Scientist: The target is an SH3 domain-containing protein from Herbihabitans rhizosphaerae, possibly just one domain of it: MSAATQTREVPGVHEVAAVPRGATACYKVTTASLRIREAPNNNAKIVGFLKQGQIVRASTTVTVGFRELGPHRWSGSKFLAAVNAHC

The starting binder is a nanobody, numbered sequentially along its chain: QVQLVESGGGLVQPGGSLRLSCAASGFTFSRYLMGWFRQDPGKEREFVAALESNSDFSAYADSVKGRFTISRDNAKNTLYLQMNNPKPEDTAVYYCARERKDSDALDPPNFVYWGQGTQVTVSS

Structure prediction before any mutation:
């Protein structure tokens, strides 16, 4: 249930691959304040913060301990817990 | 060597106010996230508030939001906690703490330097 809808088409079975590999999924912030940095490292400029309980879309791939939230927006992965929620 | 010295604690009545100070030395104060924690005897230290080096980003424990304000004066190497409308449950030893340099989040293990604490007692 990565997406709200699922397409079924078929002469044969199709779908399993019809949902693009989720480059992203929804995550819940598990610390009081989680930095957003412009690059995936702790020396990069801080460009914002996420609050505890906030649900955000982020990469399913972890890059050197970070998930990408968008262009030049990265947060540490250990404080992002996958959730089955809409974002 | 890093030193953090808290002051300003004492007895305060509910509904009053108190301002805590933390004098910092031995490091470039303006480059570090600083925080306040508190602890009752026999319990783990509890996060209270933190302020990023640029003063634009702060975080508060839910129990103190709207009542406590963290601030800093980088020219004086001093961190502050303004405690308005304190409640008896705010009674604790309050600690100033400095985060390690390469942290990604507010997480108690990321605070590696601590002061000796200042007692705040809220009475009726």
């Amino acid at each position: 249930m990565s997406a709200a809808t699922q397409t079924r088409e078929v002469p044969g079975v199709h779908e399993v691959a019809a949902v693009p590999r989720g480059a992203t999924a929804c995550y819940k912030v598990t610390t009081a304040s989680l930095r957003i940095r412009e690059a995936p490292n702790n020396n990069a400029k801080i460009v914002g913060f996420l609050k505890q309980g906030q649900i955000v879309r982020a990469s399913t791939t972890v890059t050197v301990g970070f998930r990408e939230l968008g262009p030049h927006r990265w947060s540490g992965s250990k404080f992002l817990a996958a959730v089955n929620a809409h974002c | 060597q890093v030193q953090l010295v808290e002051s300003g604690g004492g007895l305060v009545q509910p509904g009053g106010s108190l301002r805590l100070s933390c004098a910092a030395s031995g490091f470039t104060f303006s480059r570090y996230l600083m925080g306040w924690f508190r602890q009752d005897p026999g319990k783990e230290r509890e996060f209270v508030a933190a302020l990023e080096s640029n003063s634009d980003f702060s975080a508060y424990a839910d129990s103190v939001k709207g009542r406590f304000t963290i601030s800093r004066d980088n020219a004086k190497n001093t961190l502050y906690l303004q405690m308005n409308n304190p409640k008896p449950e705010d009674t604790a030893v309050y600690y100033c703490a400095r985060e390690r340099k390469d942290s990604d989040a507010l997480d108690p293990p990321n605070f590696v330097y601590w002061g000796q604490g200042t007692q705040v007692t809220v009475s009726s």

How does it sit on the target?

Colleague: It has no reliable placement. All structures and binding outcomes here come from prediction, not measurement. Each mutant is built on and compared with the best design so far, the template.

Scientist: What does L106K in the binder's CDR3 do?

Colleague: Predicted binding is weaker. The swap trades a hydrophobic side chain for a positive one, but neither version docks convincingly, so no contact explains the drop.

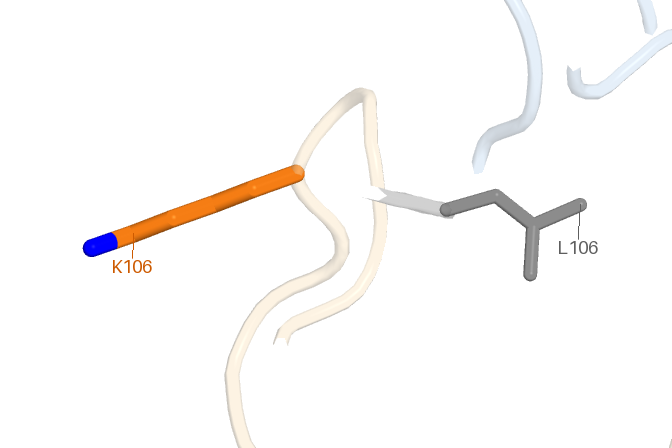
L106K with the old binder laid onto the new pose, old side chain gray and new orange, and no target residue (blue in these close-ups) near enough to draw. Each close-up shows one of several predicted models, with close polar atoms joined by dashes; a bond that most other predictions lack is treated as absent in the text.

Scientist: And L33T in CDR1 with D104R in CDR3?

Colleague: That mutant ranks lower. Position 33 becomes smaller and more polar, and 104 reverses its charge, with the binding mode still unresolved.

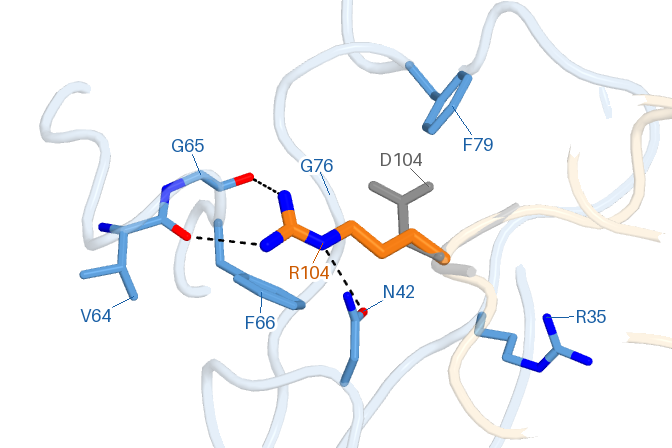
D104R with target residues including R35, N42 and F66.

Scientist: What about F57I in CDR2 with A105Y in CDR3?

Colleague: Predicted affinity decreases. One loop loses an aromatic ring and the other gains one, but there is no dependable interface to interpret.

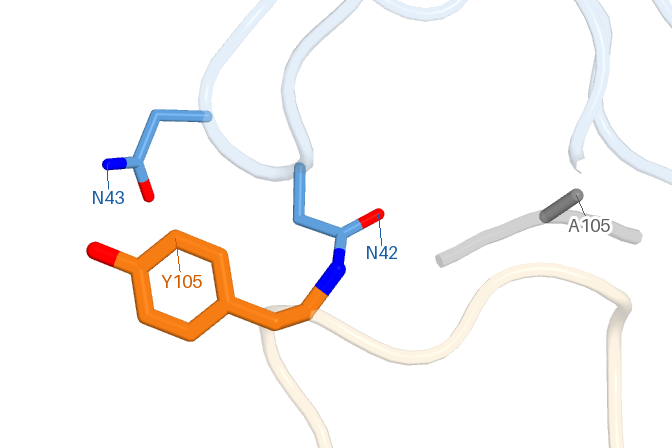
A105Y with target N42 and N43, the old binder laid onto the new pose.

Scientist: And A105F alone?

Colleague: The calculation disfavors it. The added hydrophobic bulk leaves the nanobody's position uncertain.

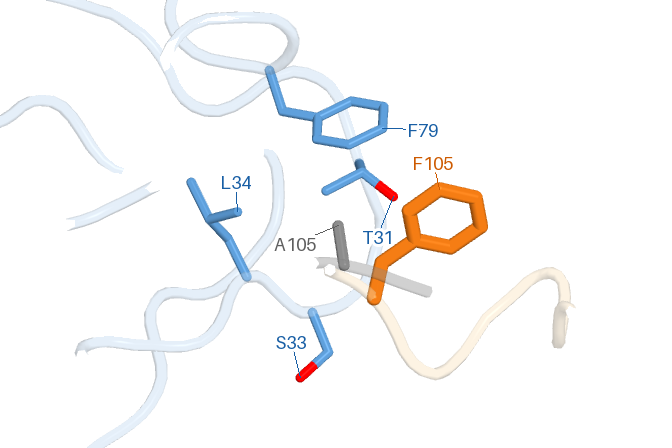
A105F with target T31, S33, L34 and F79.

Scientist: How does E52Q in CDR2 fare with S103T in CDR3?

Colleague: It ranks lower. Removing a negative charge and adding a methyl group produces no credible pose.

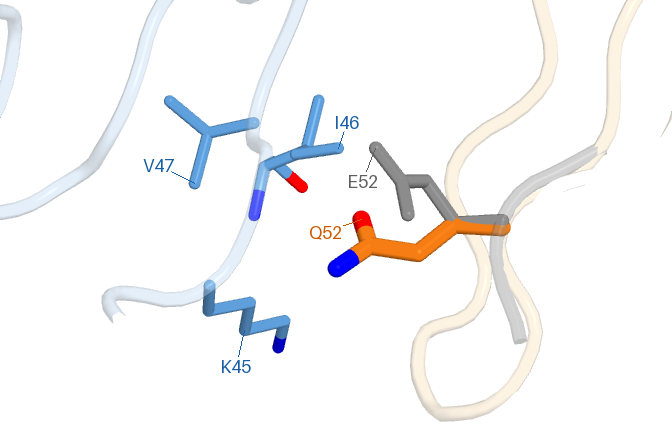
E52Q with target K45, I46 and V47, the old binder laid onto the new pose.

Scientist: And E52K with D102T in CDR3?

Colleague: Predicted binding is weaker. Both acidic groups go and a lysine arrives, with docking still unsettled. The starting design remains the template.

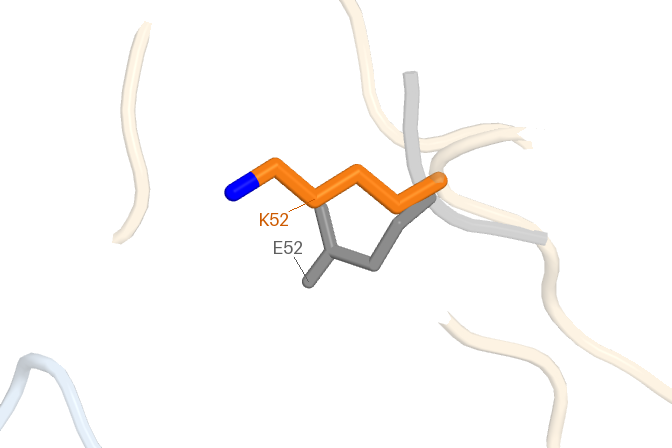
E52K with the old binder laid onto the new pose and no target residue near enough to draw.

Scientist: What happens with S58T in CDR2 and D104N?

Colleague: Predicted affinity increases greatly, and a well-defined pose appears. Binder N104 pairs its backbone with target R35 in a strand, hydrogen bonds to target R37 and N42, and rests against target F66. Binder T58 only grazes target K51.

Asparagine's amide can both donate and accept hydrogen bonds, which may suit this site better than aspartate's charge. The contacts point toward N104, but the swaps come together, so neither gets sole credit. Both enter the template.

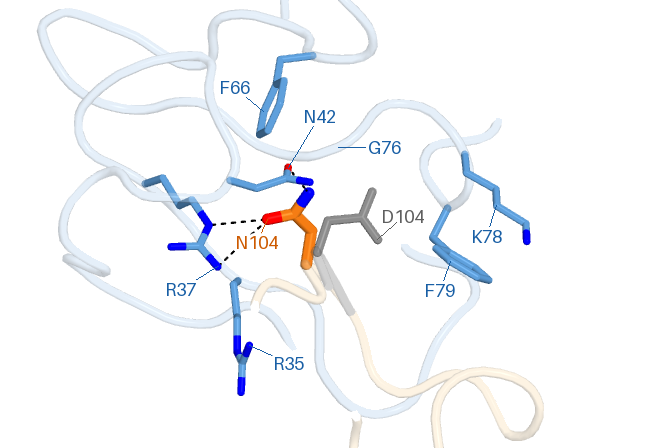
D104N with target residues including R35, R37, N42 and F66.

Scientist: What about E52Y with F57M, both in CDR2?

Colleague: Predicted binding is much weaker, and the pose becomes unreliable. In the template, binder E52 forms a salt bridge with target R35, hydrogen bonds to target S33 and lies against target F49. Binder F57 covers target S33, F49 and K51. Tyrosine cannot supply the charge and methionine lacks the flat ring, so either loss could matter.

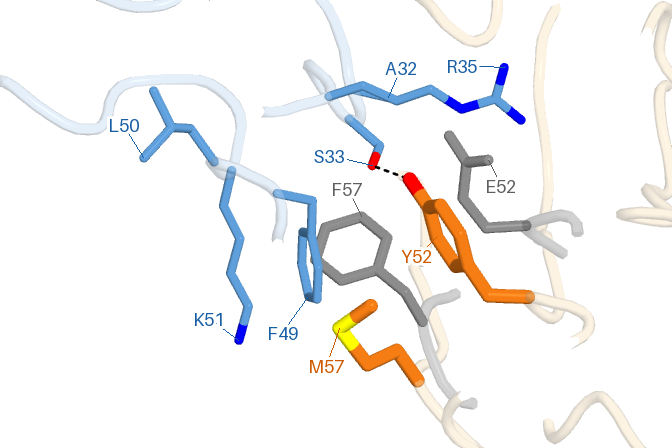
E52Y and F57M with target residues including S33, R35, F49 and K51.

Scientist: And T58Y with L106H?

Colleague: That ranks far lower, with no trustworthy placement. Binder T58 has little contact to lose, but L106 sits against target S33 and hydrogen bonds through its backbone to target T31 and S33. A polar ring might disturb that pairing, though the bulky tyrosine could also be responsible.

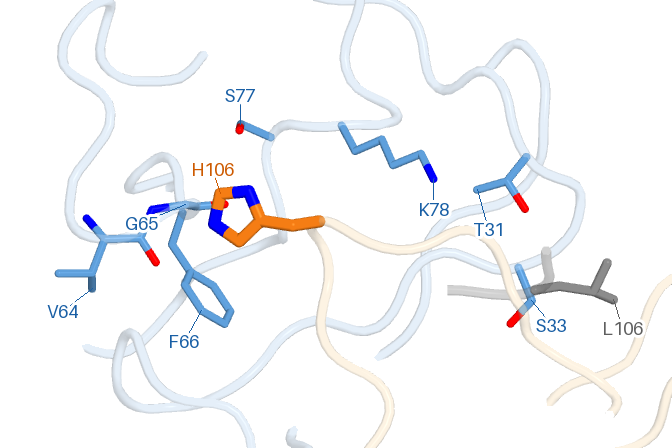
L106H with target residues including T31, S33 and F66, the mutant laid onto the template's pose.

Scientist: What does D102N do?

Colleague: The calculation favors it. Binder D102 only brushes target R37, N42 and N43, whereas N102 nestles against N42 and hydrogen bonds to N43. Binder T58 also gains a backbone hydrogen bond to target K51. A neutral amide seems a better partner for this loop's asparagines, and the swap is carried forward.

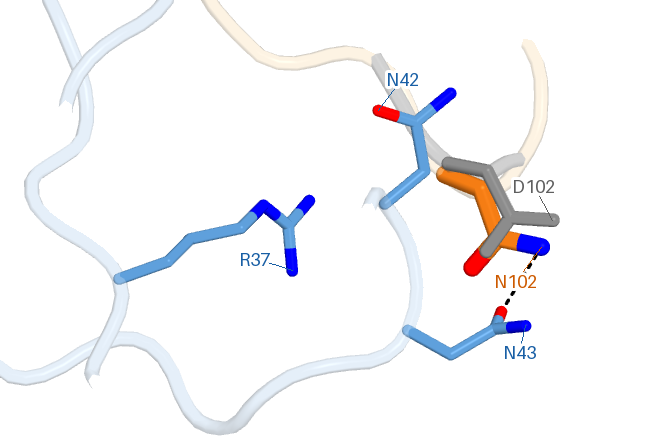
D102N with target R37, N42 and N43.

Scientist: And L33M in CDR1?

Colleague: Predicted affinity increases. Leucine and methionine both sit at the fringe of target R35, so the contacts don't explain the gain. M33 joins the template.

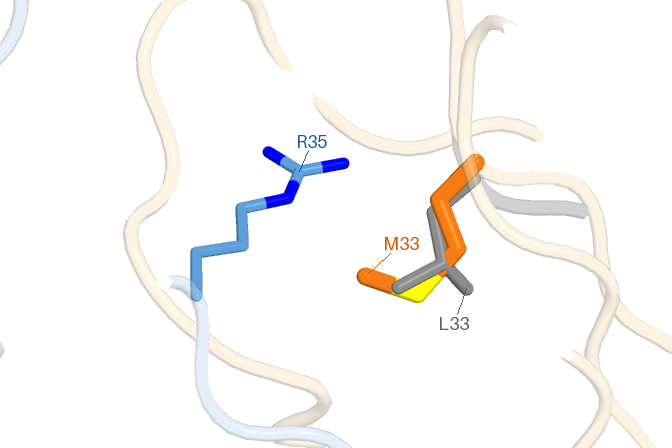
L33M with target R35.

Scientist: How about S103D with A105F?

Colleague: Predicted binding is far weaker. Binder position 103 keeps its backbone hydrogen bonds to target R35 and R37. Binder A105 tucks against target L34 and F79, while F105 meets T31 and F79 instead. The pose shifts, bringing CDR2 against target K45, V47 and G48, and binder E52 loses its hydrogen bond to target S33 and some packing. The ring may be too large for alanine's spot, but the new charge could contribute.

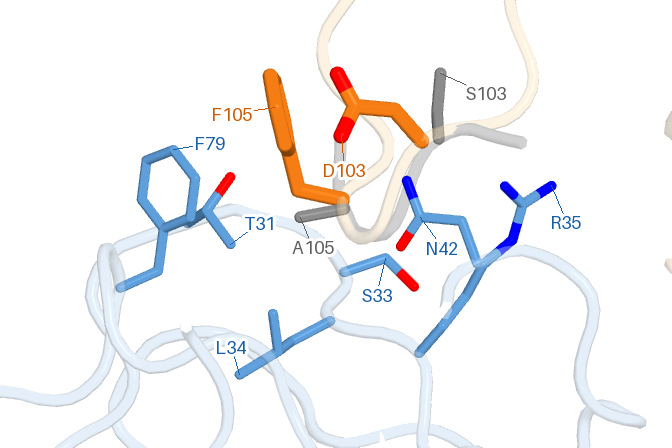
A105F and S103D with target residues including T31, L34, R35 and F79.

Scientist: And N104D with A105S?

Colleague: The mutant is strongly disfavored by the calculation and has no settled pose. Aspartate replaces the amide beside target R37, N42 and F66, while serine puts a hydroxyl where alanine meets hydrophobic target L34 and F79. Either could be costly. Evidently, nearby arginines don't guarantee that adding an acid helps.

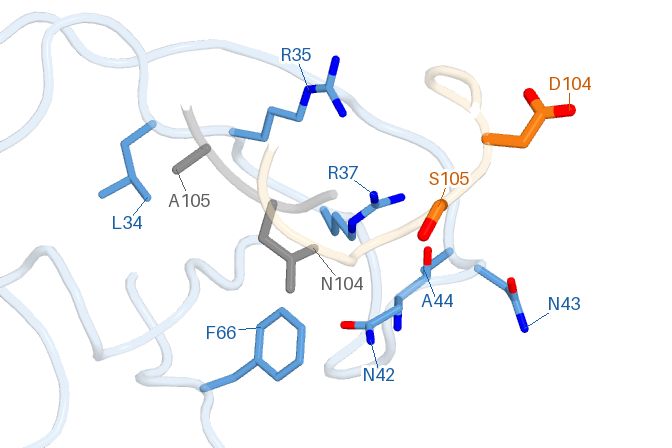
N104D and A105S with target residues including L34, R35, R37 and F66, the mutant laid onto the template's pose.

Scientist: What about E99L in CDR3?

Colleague: Predicted affinity decreases sharply. Binder E99 forms a salt bridge with target R35, which leucine hardly reaches. Binder N102 also loses its contacts with target N42 and N43. The charge pair probably both attracts the target and helps position CDR3.

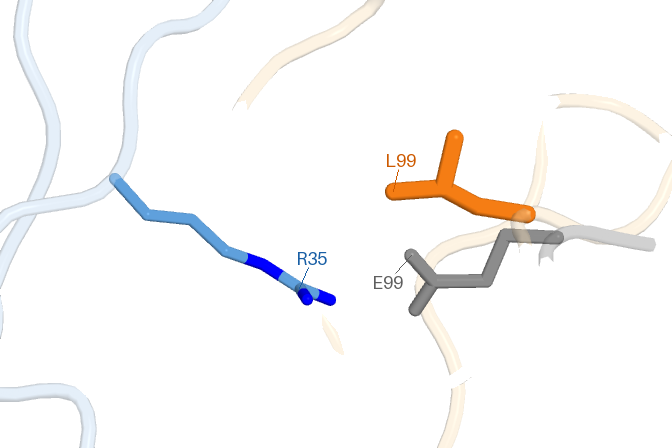
E99L with target R35.

Scientist: And L106M?

Colleague: It ranks much lower. Methionine keeps the backbone hydrogen bonds to target T31 and S33, and even adds contact with target A32. Elsewhere, binder E52 loses packing on target R35, and binder S55 on target F49. Leucine's branched shape may seat the binder better, though the local contacts don't account for so large a drop.

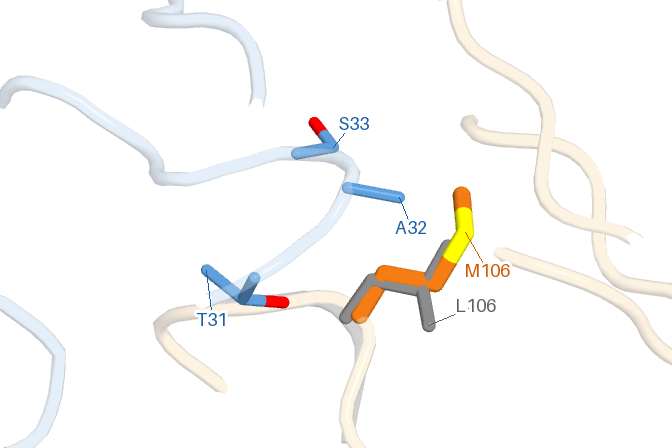
L106M with target T31, A32 and S33.

Scientist: What does N104G do?

Colleague: Predicted binding is much weaker, and the docking becomes uncertain. Glycine could still pair its backbone with target R35, but it has no side chain to offer target R37, N42 or F66, and it makes loops more flexible. This single swap shows that the predicted interface depends on N104.

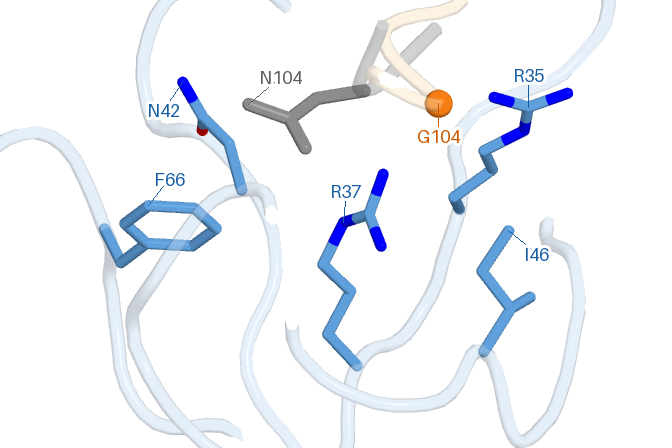
N104G with target R35, R37, N42, I46 and F66, the mutant laid onto the template's pose.

Scientist: And N102S?

Colleague: The calculation strongly disfavors it. Serine only skims target R37 and N42, losing asparagine's packing on N42 and its hydrogen bond to target N43. The pose shifts, and binder E52 and S55 lose packing too. Serine is probably too short, while aspartate has the length but lacks the amide.

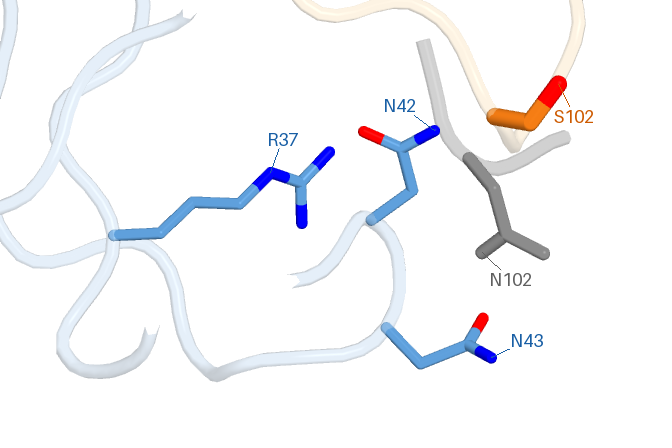
N102S with target R37, N42 and N43.

Scientist: What about S53W in CDR2?

Colleague: Predicted affinity is essentially unchanged. Serine makes only glancing contact with target R35, I46 and F49, whereas tryptophan lies against I46 and F49. Binder N54 and F57 gain packing as well, but binder E52 loses it on target R35, and binder A59 on target A32. The gains and losses may cancel, and the template keeps S53.

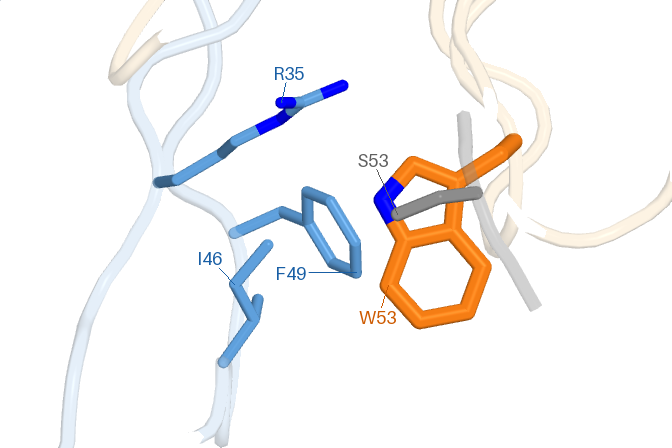
S53W with target R35, I46 and F49.

Scientist: Which design is best overall?

Colleague: The one carrying L33M, S58T, D102N and D104N, which ranks far above the start and has a confidently predicted interface: QVQLVESGGGLVQPGGSLRLSCAASGFTFSRYMMGWFRQDPGKEREFVAALESNSDFTAYADSVKGRFTISRDNAKNTLYLQMNNPKPEDTAVYYCARERKNSNALDPPNFVYWGQGTQVTVSS

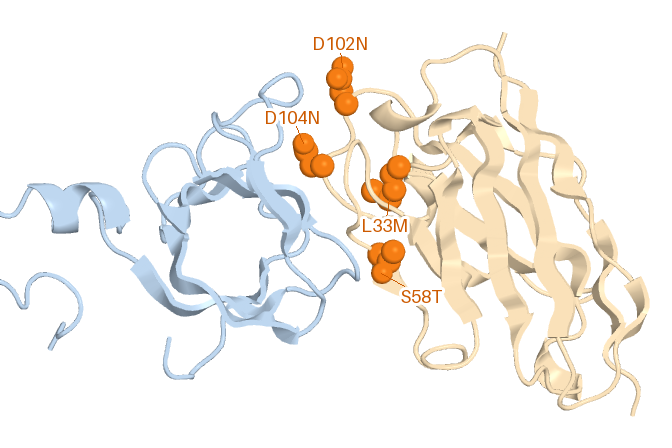
The final complex, target pale blue and binder pale orange, with side chains that differ from the start as orange spheres.

Scientist: So what does this target want from a binder?

Colleague: The predictions favor a CDR3 that runs along target T31 to R37, hydrogen bonding through the backbone of binder S103, N104 and L106. They favor asparagine at binder 104, beside target R37, N42 and F66, and at 102, facing target N42 and N43. Small A105 fits against target L34 and F79, and leucine is preferred at 106.

Acids belong where they meet a positive partner: binder E52 and E99 with target R35, and binder D107 with target K78, though D107 is untested. Binder F57 and S55 cover target F49, and methionine is favored over leucine at binder 33 for unclear reasons.

The predictions argue against shortening either asparagine, removing E99's charge, or even a conservative swap to methionine at 106. Replacing E52 or F57, or enlarging A105, also looks risky, although at this interface those swaps appear only in pairs. Extra contact alone, as with W53, brings no predicted gain.